Q: The target is the 16S rRNA (guanine(966)-N(2))-methyltransferase RsmD from Actinomycetota: MRIIAGSARGRPVAVPGSGVRPTADRVRESLFSILETYVEDWEQERVLDVYAGSGALGLEARSRGAGSAVFVESDRRTAAVLESNCASLDLQGEVLRMPAGRLGRPSAPATLVFLDPPYALADSEVSEVLARLVHQGWLERGSLVVLERGSGDWHWPDGFSELSDRRYGATRVRIATFRPEGGSMATGDREGT

The starting nanobody, with residues numbered sequentially, is: DVQLQASGGGSVQAGGSLRLSCVASQNIDDFYYMGWYRQVPGSQRERVALIRDRRIRYAGSVEGRFTISRDNAKNSIYLQMNNLKPEDSAVYYCRATGSSSYWGQGTQVTVSS

Backbone model:
Amino acid sequence: MRIIAGSARGRPVAVPGSGVRPTADRVRESLFSILETYVEDWEQERVLDVYAGSGALGLEARSRGAGSAVFVESDRRTAAVLESNCASLDLQGEVLRMPAGRLGRPSAPATLVFLDPPYALADSEVSEVLARLVHQGWLERGSLVVLERGSGDWHWPDGFSELSDRRYGATRVRIATFRPEGGSMATGDREGT
Amino acid sequence: DVQLQASGGGSVQAGGSLRLSCVASQNIDDFYYMGWYRQVPGSQRERVALIRDRRIRYAGSVEGRFTISRDNAKNSIYLQMNNLKPEDSAVYYCRATGSSSYWGQGTQVTVSS
């Protein structure tokens, strides 16, 4: 696995030996090509990589110039590999060794969130993590959330609007933006069409 | 079936100003971002200015001279172009991006020396 673009382009990303499913280089390339249509200036992005694994997604964003990255990885050995990748690539990031469901409050909201949960994790559990991110203040209006799943029955909670839905064999990648009601007038009579 | 109508182009001497308008057929809050692009014949469209909520970005070649703005009540974005140069001559397109991308028809800007 290698960084595709940016300051660390072509440099290897170490993958933990077991229990971690790496996103294929082709899938990451396509995902970041799509993200380029939404991300105008990478330096303005604050990344959260929730099921970080090797950190491939968050490190790719950092290589492309993202201003910061926070990685959440509960497995101690996997987190050690992730920390080694940050050091070897010279890409600074904060590694939080904890389960996604225990994530606390940030110092500032993330603008780009990667959710790459284990395929065995139920959609309801993924929804609970997403709800926790909202409750803890990890998202602001306009934040992008990238969800990677293996099956096709995911539904975004209220407050999210899907922007992209792409399938890569057994992998499906969806992108949504967080647009909760309340930023502009949302109540009152509305003429339908 | 989103429609974007761009207008306000024309001919102006170098140093002059023009204001472009783009009216969307729906609420512009429904888009992730909107922006202005320009194209010289034989080249690819280049990004000129983008607006998303409170974030505004400009191409380096126009920063300080062009200002993008948004009026949600009129479902419109604008591009105020000041101190125009001959190299600003192009067809200007507005774009709206959400689950799909939509483009306006374009409006010609011609800057003579």

A: All structures and binding effects here are computed predictions, not experimental measurements.

Q: What does Leu50→Lys do in the binder's CDR2?

A: Predicted binding is essentially unchanged, so the starting design remains the incumbent, the best so far. Leucine rests against target Glu40, whereas lysine only grazes Tyr38, Glu40 and Asp41. Despite the acidic neighbors, the added positive charge finds no salt bridge.

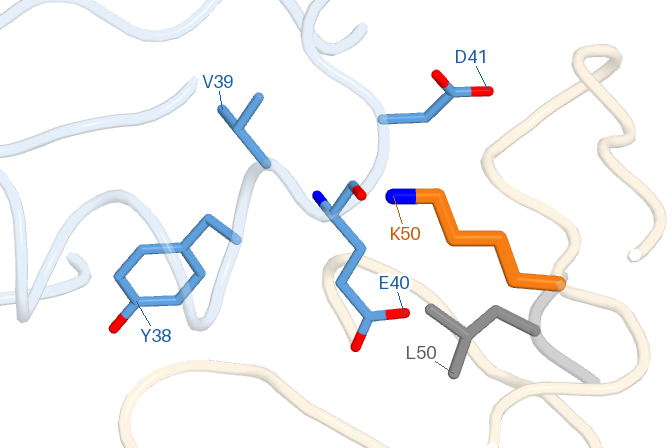
Leu50→Lys near target Tyr38, Glu40 and Asp41, with the old side chain gray, the new one orange and target residues blue. Only one of the repeated predictions is pictured each time, with dashes for its possible hydrogen bonds; the text follows the consensus of the predictions, so the two can differ.

Q: What about Ser99→Thr in CDR3?

A: It is predicted to improve binding and is kept. Serine hardly reaches Leu163, on a target strand, while threonine packs against it. The extra methyl group probably suits this hydrophobic neighbor.

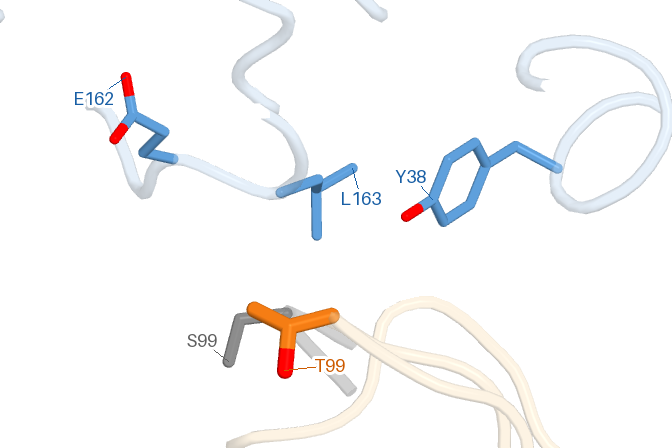
Ser99→Thr beside target Tyr38, Glu162 and Leu163.

Q: How does Tyr32→Ala in CDR1 fare together with Asp53→Gly in CDR2?

A: The pair is computed to be favorable and joins the incumbent. Tyr32 lies against target Tyr38, Gly142, Leu144, Leu163 and Thr177, hydrogen bonding to the Gly142 backbone; alanine keeps only Tyr38. Gly53 gives up the aspartate's salt bridge to target Arg141.

The binder also shifts. Its Asp29 now pairs with Arg141 and packs against target Arg179, and its Asp30 hydrogen bonds to target Ser161. Hydrogen bonds from the Asp29 backbone to Arg179 and from binder Tyr33 to the target Thr37 backbone disappear. Smaller side chains may allow a better overall fit, though this design cannot apportion the credit.

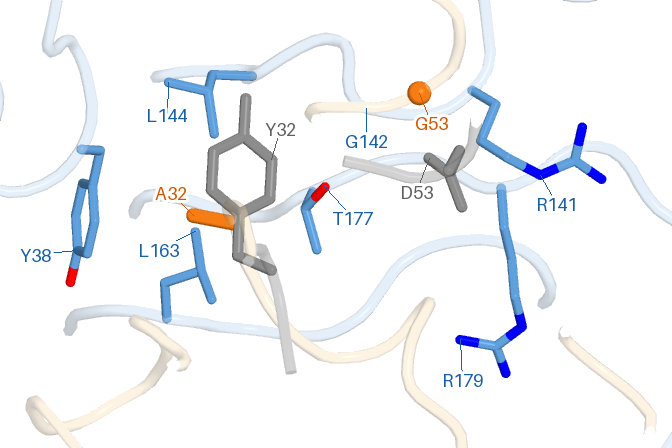
Tyr32→Ala and Asp53→Gly, with target Tyr38, Arg141, Gly142, Leu144, Leu163, Thr177 and Arg179.

Q: And combining Asp30→Leu in CDR1 with Leu50→Arg and Ile56→Tyr in CDR2?

A: Together they are predicted to impair binding severely, leaving no reliable pose. Leucine cannot reproduce Asp30's hydrogen bond to target Ser161 or its salt bridge to Arg179. The other mutations add bulk near target Glu40 and Gln44, so any of the three could be responsible.

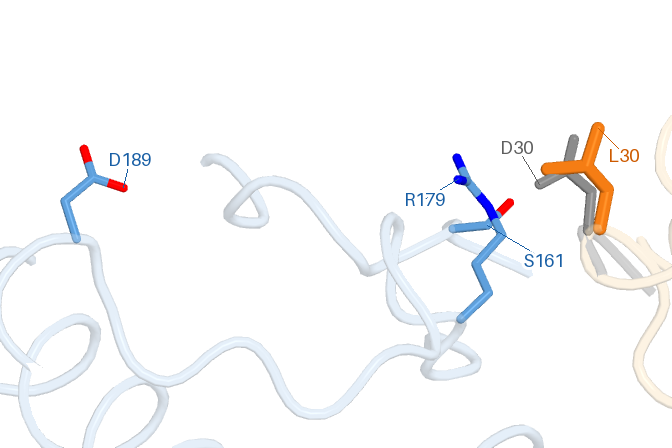
Asp30→Leu near target Ser161, Arg179 and Asp189.

Q: What happens with Arg54→Ile in CDR2?

A: This is computed to be strongly unfavorable, with no dependable placement of the binder. Arg54 only brushes target Arg141, so its direct contacts do not explain the loss. An effect on the loop's shape or overall charge is possible.

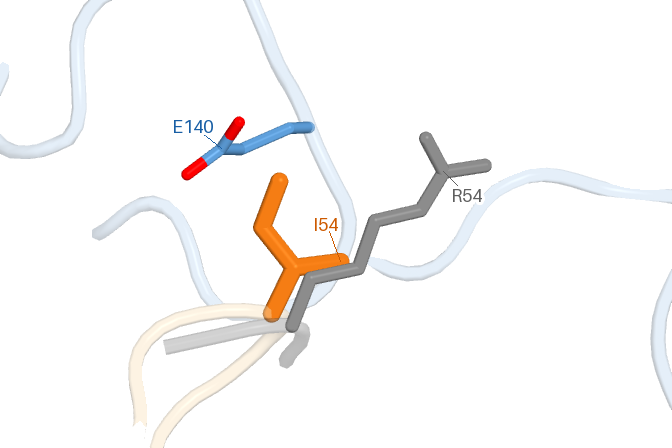
Arg54→Ile near target Glu140.

Q: Suppose the binder's Ala32→Tyr restores the original ring?

A: The reversal is predicted to impair binding sharply. Tyrosine regains its broad packing and its hydrogen bond to the target Gly142 backbone, but the binder shifts. The earlier hydrogen bonds to target Arg179 and Thr37 return, while the Asp29–Arg141 salt bridge and Asp30–Ser161 hydrogen bond vanish.

This isolates position 32: with Gly53 present, alanine is clearly preferred. The ring apparently holds the binder in a poorer position, despite touching more of the target.

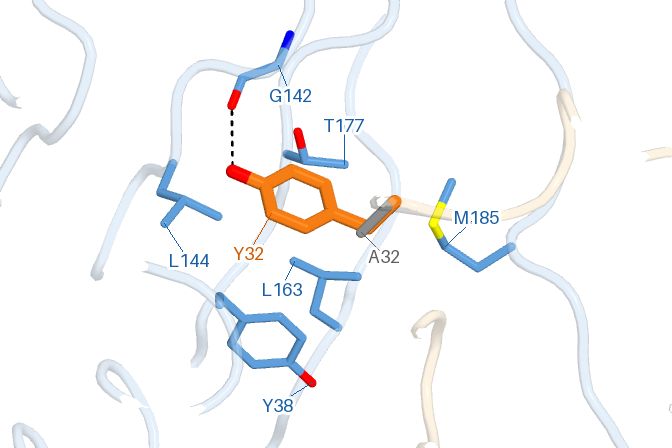
Ala32→Tyr among target Tyr38, Gly142, Leu144, Leu163 and Thr177.

Q: What is the effect of Thr97→Ser in CDR3?

A: It is computed to be about neutral, and the incumbent stands. Threonine packs against Tyr38, on a target helix; serine instead hydrogen bonds to the neighboring Thr37 backbone. Binder Arg55 also loses its close approach to the like-charged target Arg46. The gains and losses may cancel.

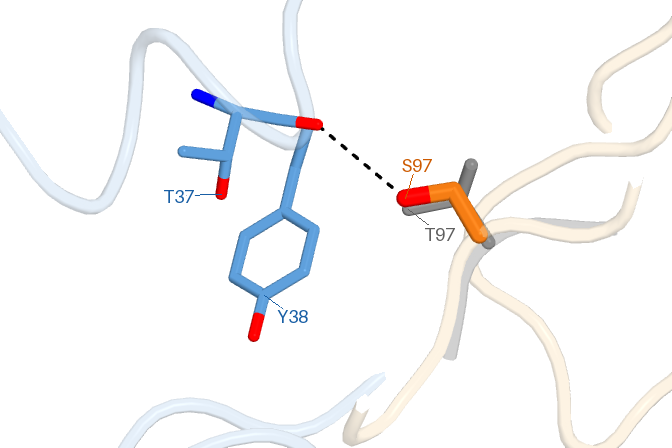
Thr97→Ser beside target Thr37 and Tyr38.

Q: And Gly98→Phe, next along the loop?

A: A large loss of binding is predicted, and no convincing pose emerges. Gly98 hydrogen bonds through its backbone to target Tyr38. That close approach may leave no room for a ring, or may need a backbone conformation that favors glycine.

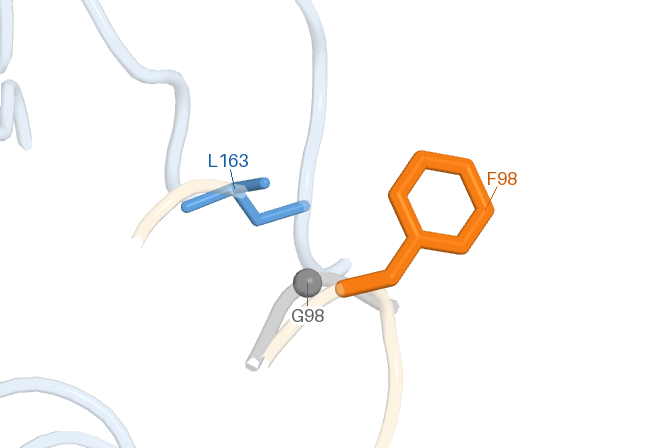
Gly98→Phe near target Leu163.

Q: How about Arg52→Lys with Arg54→Ile, both in CDR2?

A: The combination is computed to be unfavorable. Arg52 forms a salt bridge to target Glu45, hydrogen bonds to the Thr111 and Gly142 backbones, and packs against Gly142 and Leu144. The variant docks differently, with Lys52 against target Tyr38 and Ile54 against Ser161, Leu163, Thr177 and Arg179.

Lysine retains the charge but lacks arginine's spread of hydrogen bond donors. That may matter, although Ile54 is already unfavorable alone.

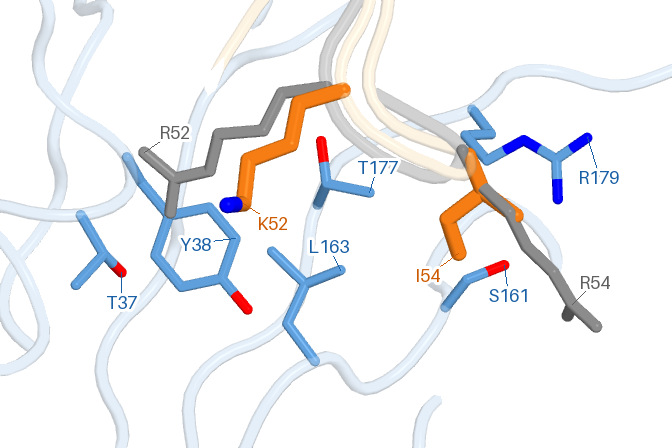
Arg52→Lys and Arg54→Ile, with target Thr37, Tyr38, Ser161, Leu163, Thr177 and Arg179.

Q: What comes of Asn27→Leu and Ala32→Thr in CDR1?

A: They are predicted to impair binding greatly, and the pose becomes uncertain. Asn27 scarcely touches target Arg179, while Ala32 sits against Tyr38. A branched threonine could crowd that spot, consistent with the tyrosine result, but Leu27 may also contribute.

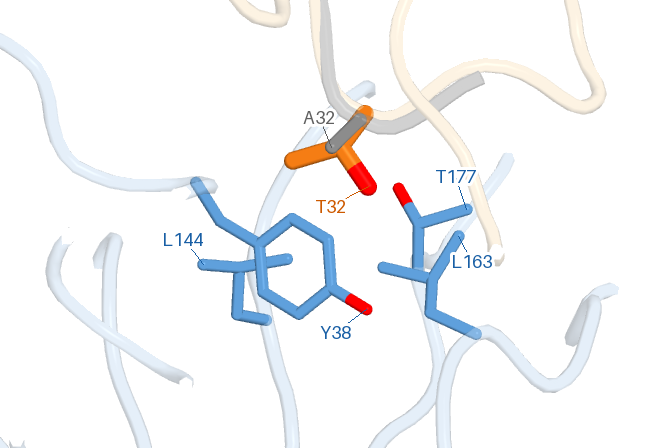
Ala32→Thr near target Tyr38, Leu144, Leu163 and Thr177.

Q: What if CDR2 takes Arg52→Trp and Arg55→Asn?

A: The outcome is computed to be highly unfavorable, without a credible pose. Tryptophan cannot supply Arg52's salt bridge to target Glu45 and is unlikely to match its hydrogen bonds. Asparagine shortens the side chain that rests on target Gln44 and Thr111. Removing Arg55's charge near target Arg46 seems insufficient compensation, though the two mutations' effects cannot be separated.

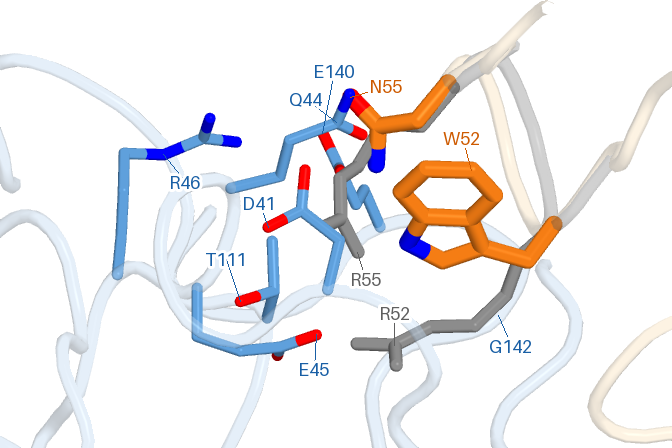
Arg52→Trp and Arg55→Asn, with target Gln44, Glu45, Arg46, Thr111 and Gly142.

Q: How does Tyr33→Ile in CDR1 turn out?

A: Binding is predicted to improve, making this the incumbent. Tyrosine packs against target Tyr38 and Glu40 and hydrogen bonds to Glu40; isoleucine retains only the Glu40 packing. The binder shifts, however, bringing Ala32 against target Leu163. Losing the ring plausibly lets CDR1 settle onto that hydrophobic residue.

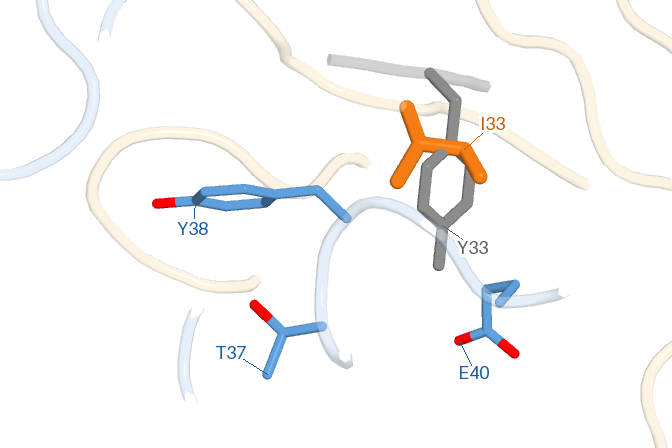
Tyr33→Ile beside target Thr37, Tyr38 and Glu40.

Q: What about Asp29→Gly in the same loop?

A: It is predicted to impair binding heavily, and no trustworthy pose remains. Glycine removes both the salt bridge to target Arg141 and the side chain lying against Arg179. This single mutation suggests that an acid beside these arginines anchors the binder, although added loop flexibility could also hurt.

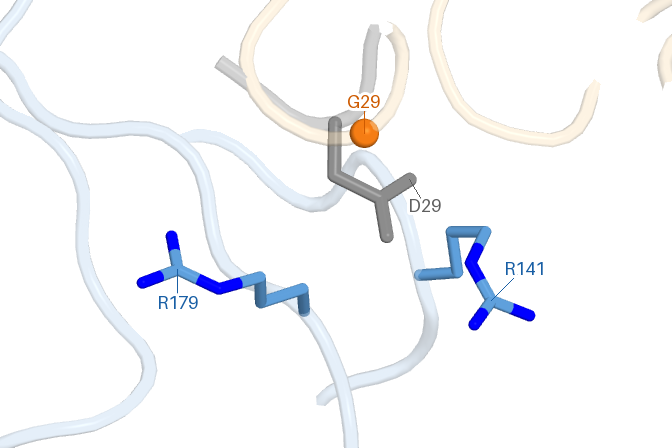
Asp29→Gly near target Arg141 and Arg179.

Q: What does Thr97→Ser do now that the binder carries Ile33?

A: Here it is computed to be unfavorable. Both residues pack against target Tyr38, but serine does not make its earlier hydrogen bond to Thr37. Presumably nothing now offsets the missing methyl group. A mutation's effect can depend on the rest of the design.

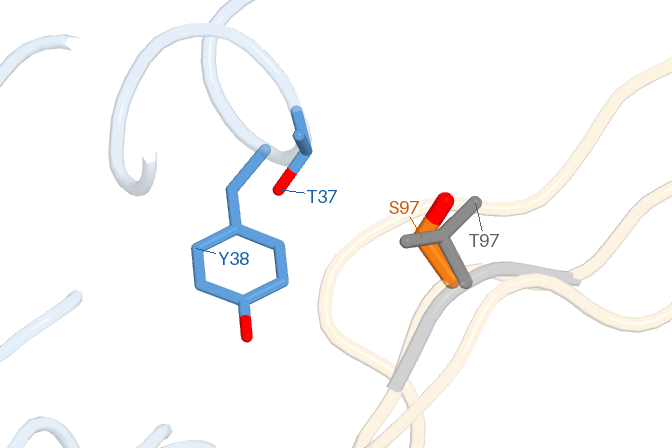
Thr97→Ser with target Thr37 and Tyr38.

Q: And Gly53→Asp alongside Arg54→Ile in CDR2?

A: These are predicted to impair binding substantially. Unlike the lightly touching glycine, Asp53 packs against target Arg141 and Gly142 and forms salt bridges to Arg141 and Arg179. Ile54 makes no lasting contact. The binder shifts, gaining a few contacts elsewhere but pulling Asp30 away from target Ser161.

The new salt bridges do not rescue the design. Since Ile54 is costly alone in an earlier design, the loss cannot be pinned on Asp53.

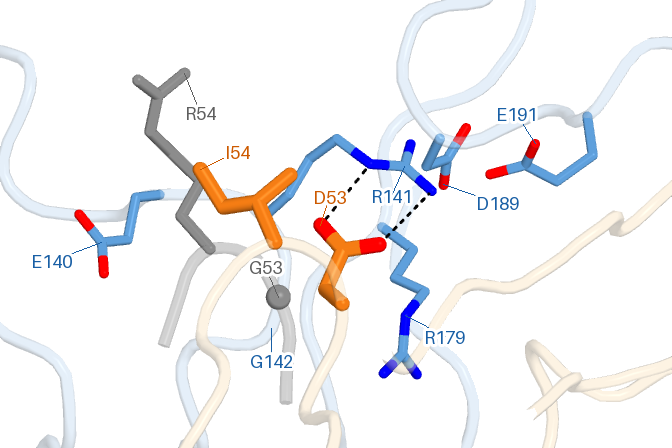
Gly53→Asp and Arg54→Ile near target Glu140, Arg141, Gly142 and Arg179.

Q: How do Asp30→Glu and Ile33→Leu in CDR1 combine with Tyr58→Arg in CDR2?

A: The trio is computed to be favorable and is carried forward. Glu30 still packs against target Ser161 but lacks the aspartate's hydrogen bond to it and salt bridge to Arg179. Leu33 rests on target Glu40 as isoleucine does, and neither residue at 58 makes steady contact. These contacts do not explain the gain, and no single mutation can be credited.

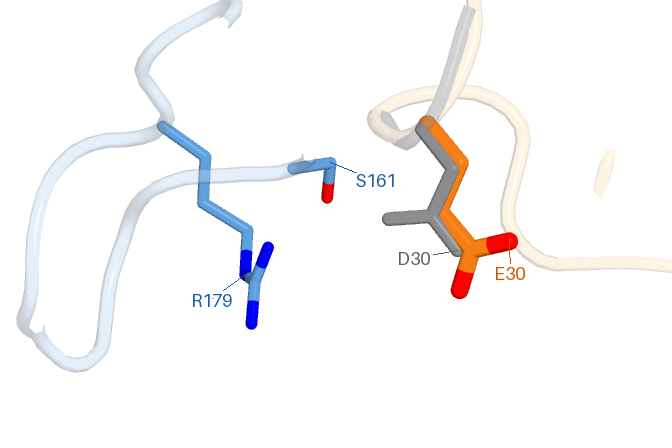
Asp30→Glu beside target Ser161 and Arg179.

Q: What follows from Gly53→Leu and Arg54→Thr in CDR2?

A: A steep drop in binding is predicted, with no well-defined pose. Gly53 only skims target Arg141 and Gly142, and Arg54 skims Arg141 and Gly188, so lost contacts explain little. Leucine might crowd the loop, or replacing Arg54 might again be the problem.

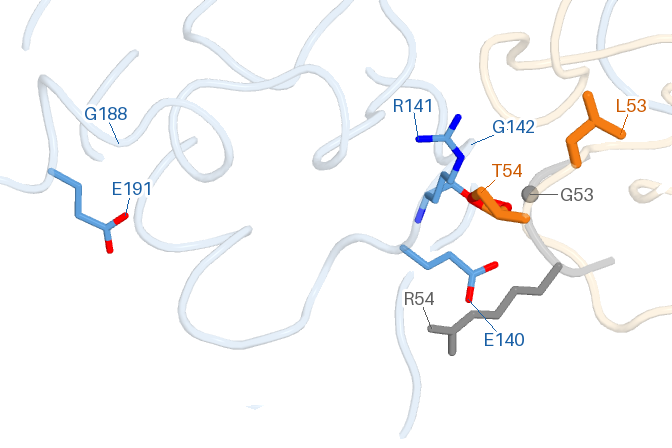
Gly53→Leu and Arg54→Thr near target Glu140, Arg141, Gly142 and Gly188.

Q: And Arg52→Asn with Arg57→Glu, also in CDR2?

A: The pair is computed to be very unfavorable, and the binder has no reliable placement. Asparagine is uncharged and probably too short to span Arg52's partners, target Glu45, Thr111 and Gly142. Arg57 hydrogen bonds to the target Glu40 backbone and lies against Asp41, where a glutamate would likely be repelled. Either mutation could account for the loss.

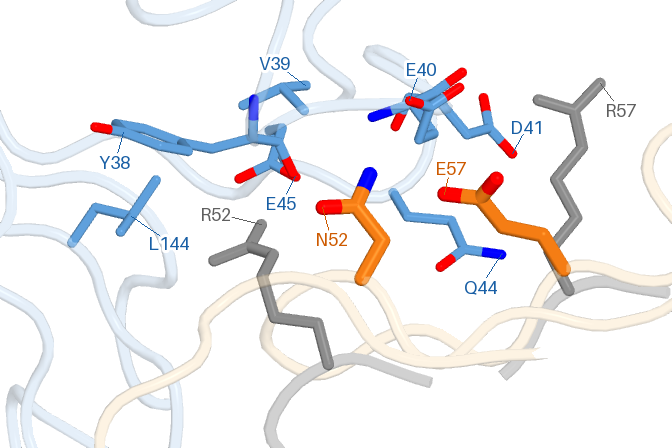
Arg52→Asn and Arg57→Glu, with target Glu40, Asp41, Gln44, Glu45 and Leu144.

Q: Which design is best overall?

A: The incumbent, carrying Asp30→Glu, Tyr32→Ala, Tyr33→Leu, Asp53→Gly, Tyr58→Arg and Ser99→Thr. It has a confidently modelled interface and is predicted to bind far better than the start. Its sequence is: DVQLQASGGGSVQAGGSLRLSCVASQNIDEFALMGWYRQVPGSQRERVALIRGRRIRRAGSVEGRFTISRDNAKNSIYLQMNNLKPEDSAVYYCRATGTSSYWGQGTQVTVSS

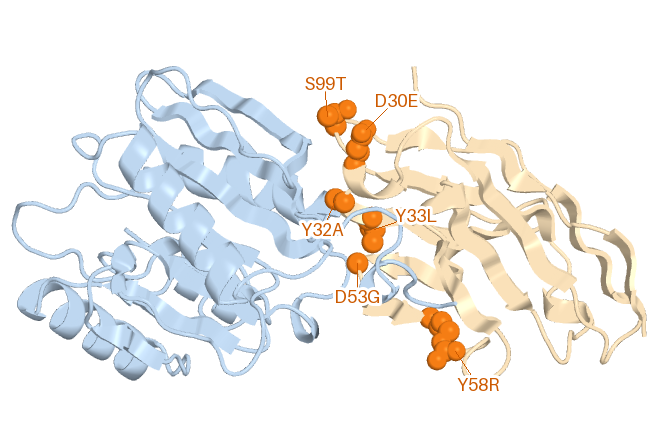
The final complex, with the target pale blue, the binder pale orange and side chains that differ from the start as orange spheres.

Q: What does this target want from a binder?

A: The predictions favor charges matched to each region. Binder Asp29 meets target Arg141 and Arg179, with an acid at 30 resting on Ser161. Binder arginines cover the acidic stretch: Arg47 pairs with Glu40, Arg57 lies on Asp41, and Arg52 and Arg55 pair with Glu45. Arg52 also bonds to the target backbone, though its replacements all come with other mutations. Arg54 appears worth keeping despite its sparse contacts.

Around target Tyr38 and Leu163, the predictions favor compact binder residues: alanine at 32, glycine at 98 and threonine at 97 and 99. Against target Glu40, they favor isoleucine or leucine at 33, while lysine at 50 offers nothing over leucine. Glycine at 53 fits the best pose, although its own contribution is unresolved.

They argue against aromatic rings at binder positions 32, 33 and 98, stripping the side chain from Asp29, and replacing the CDR2 arginines at 52, 54, 55 and 57. Extra contacts at one position seem to help only when the rest of the binder stays well seated.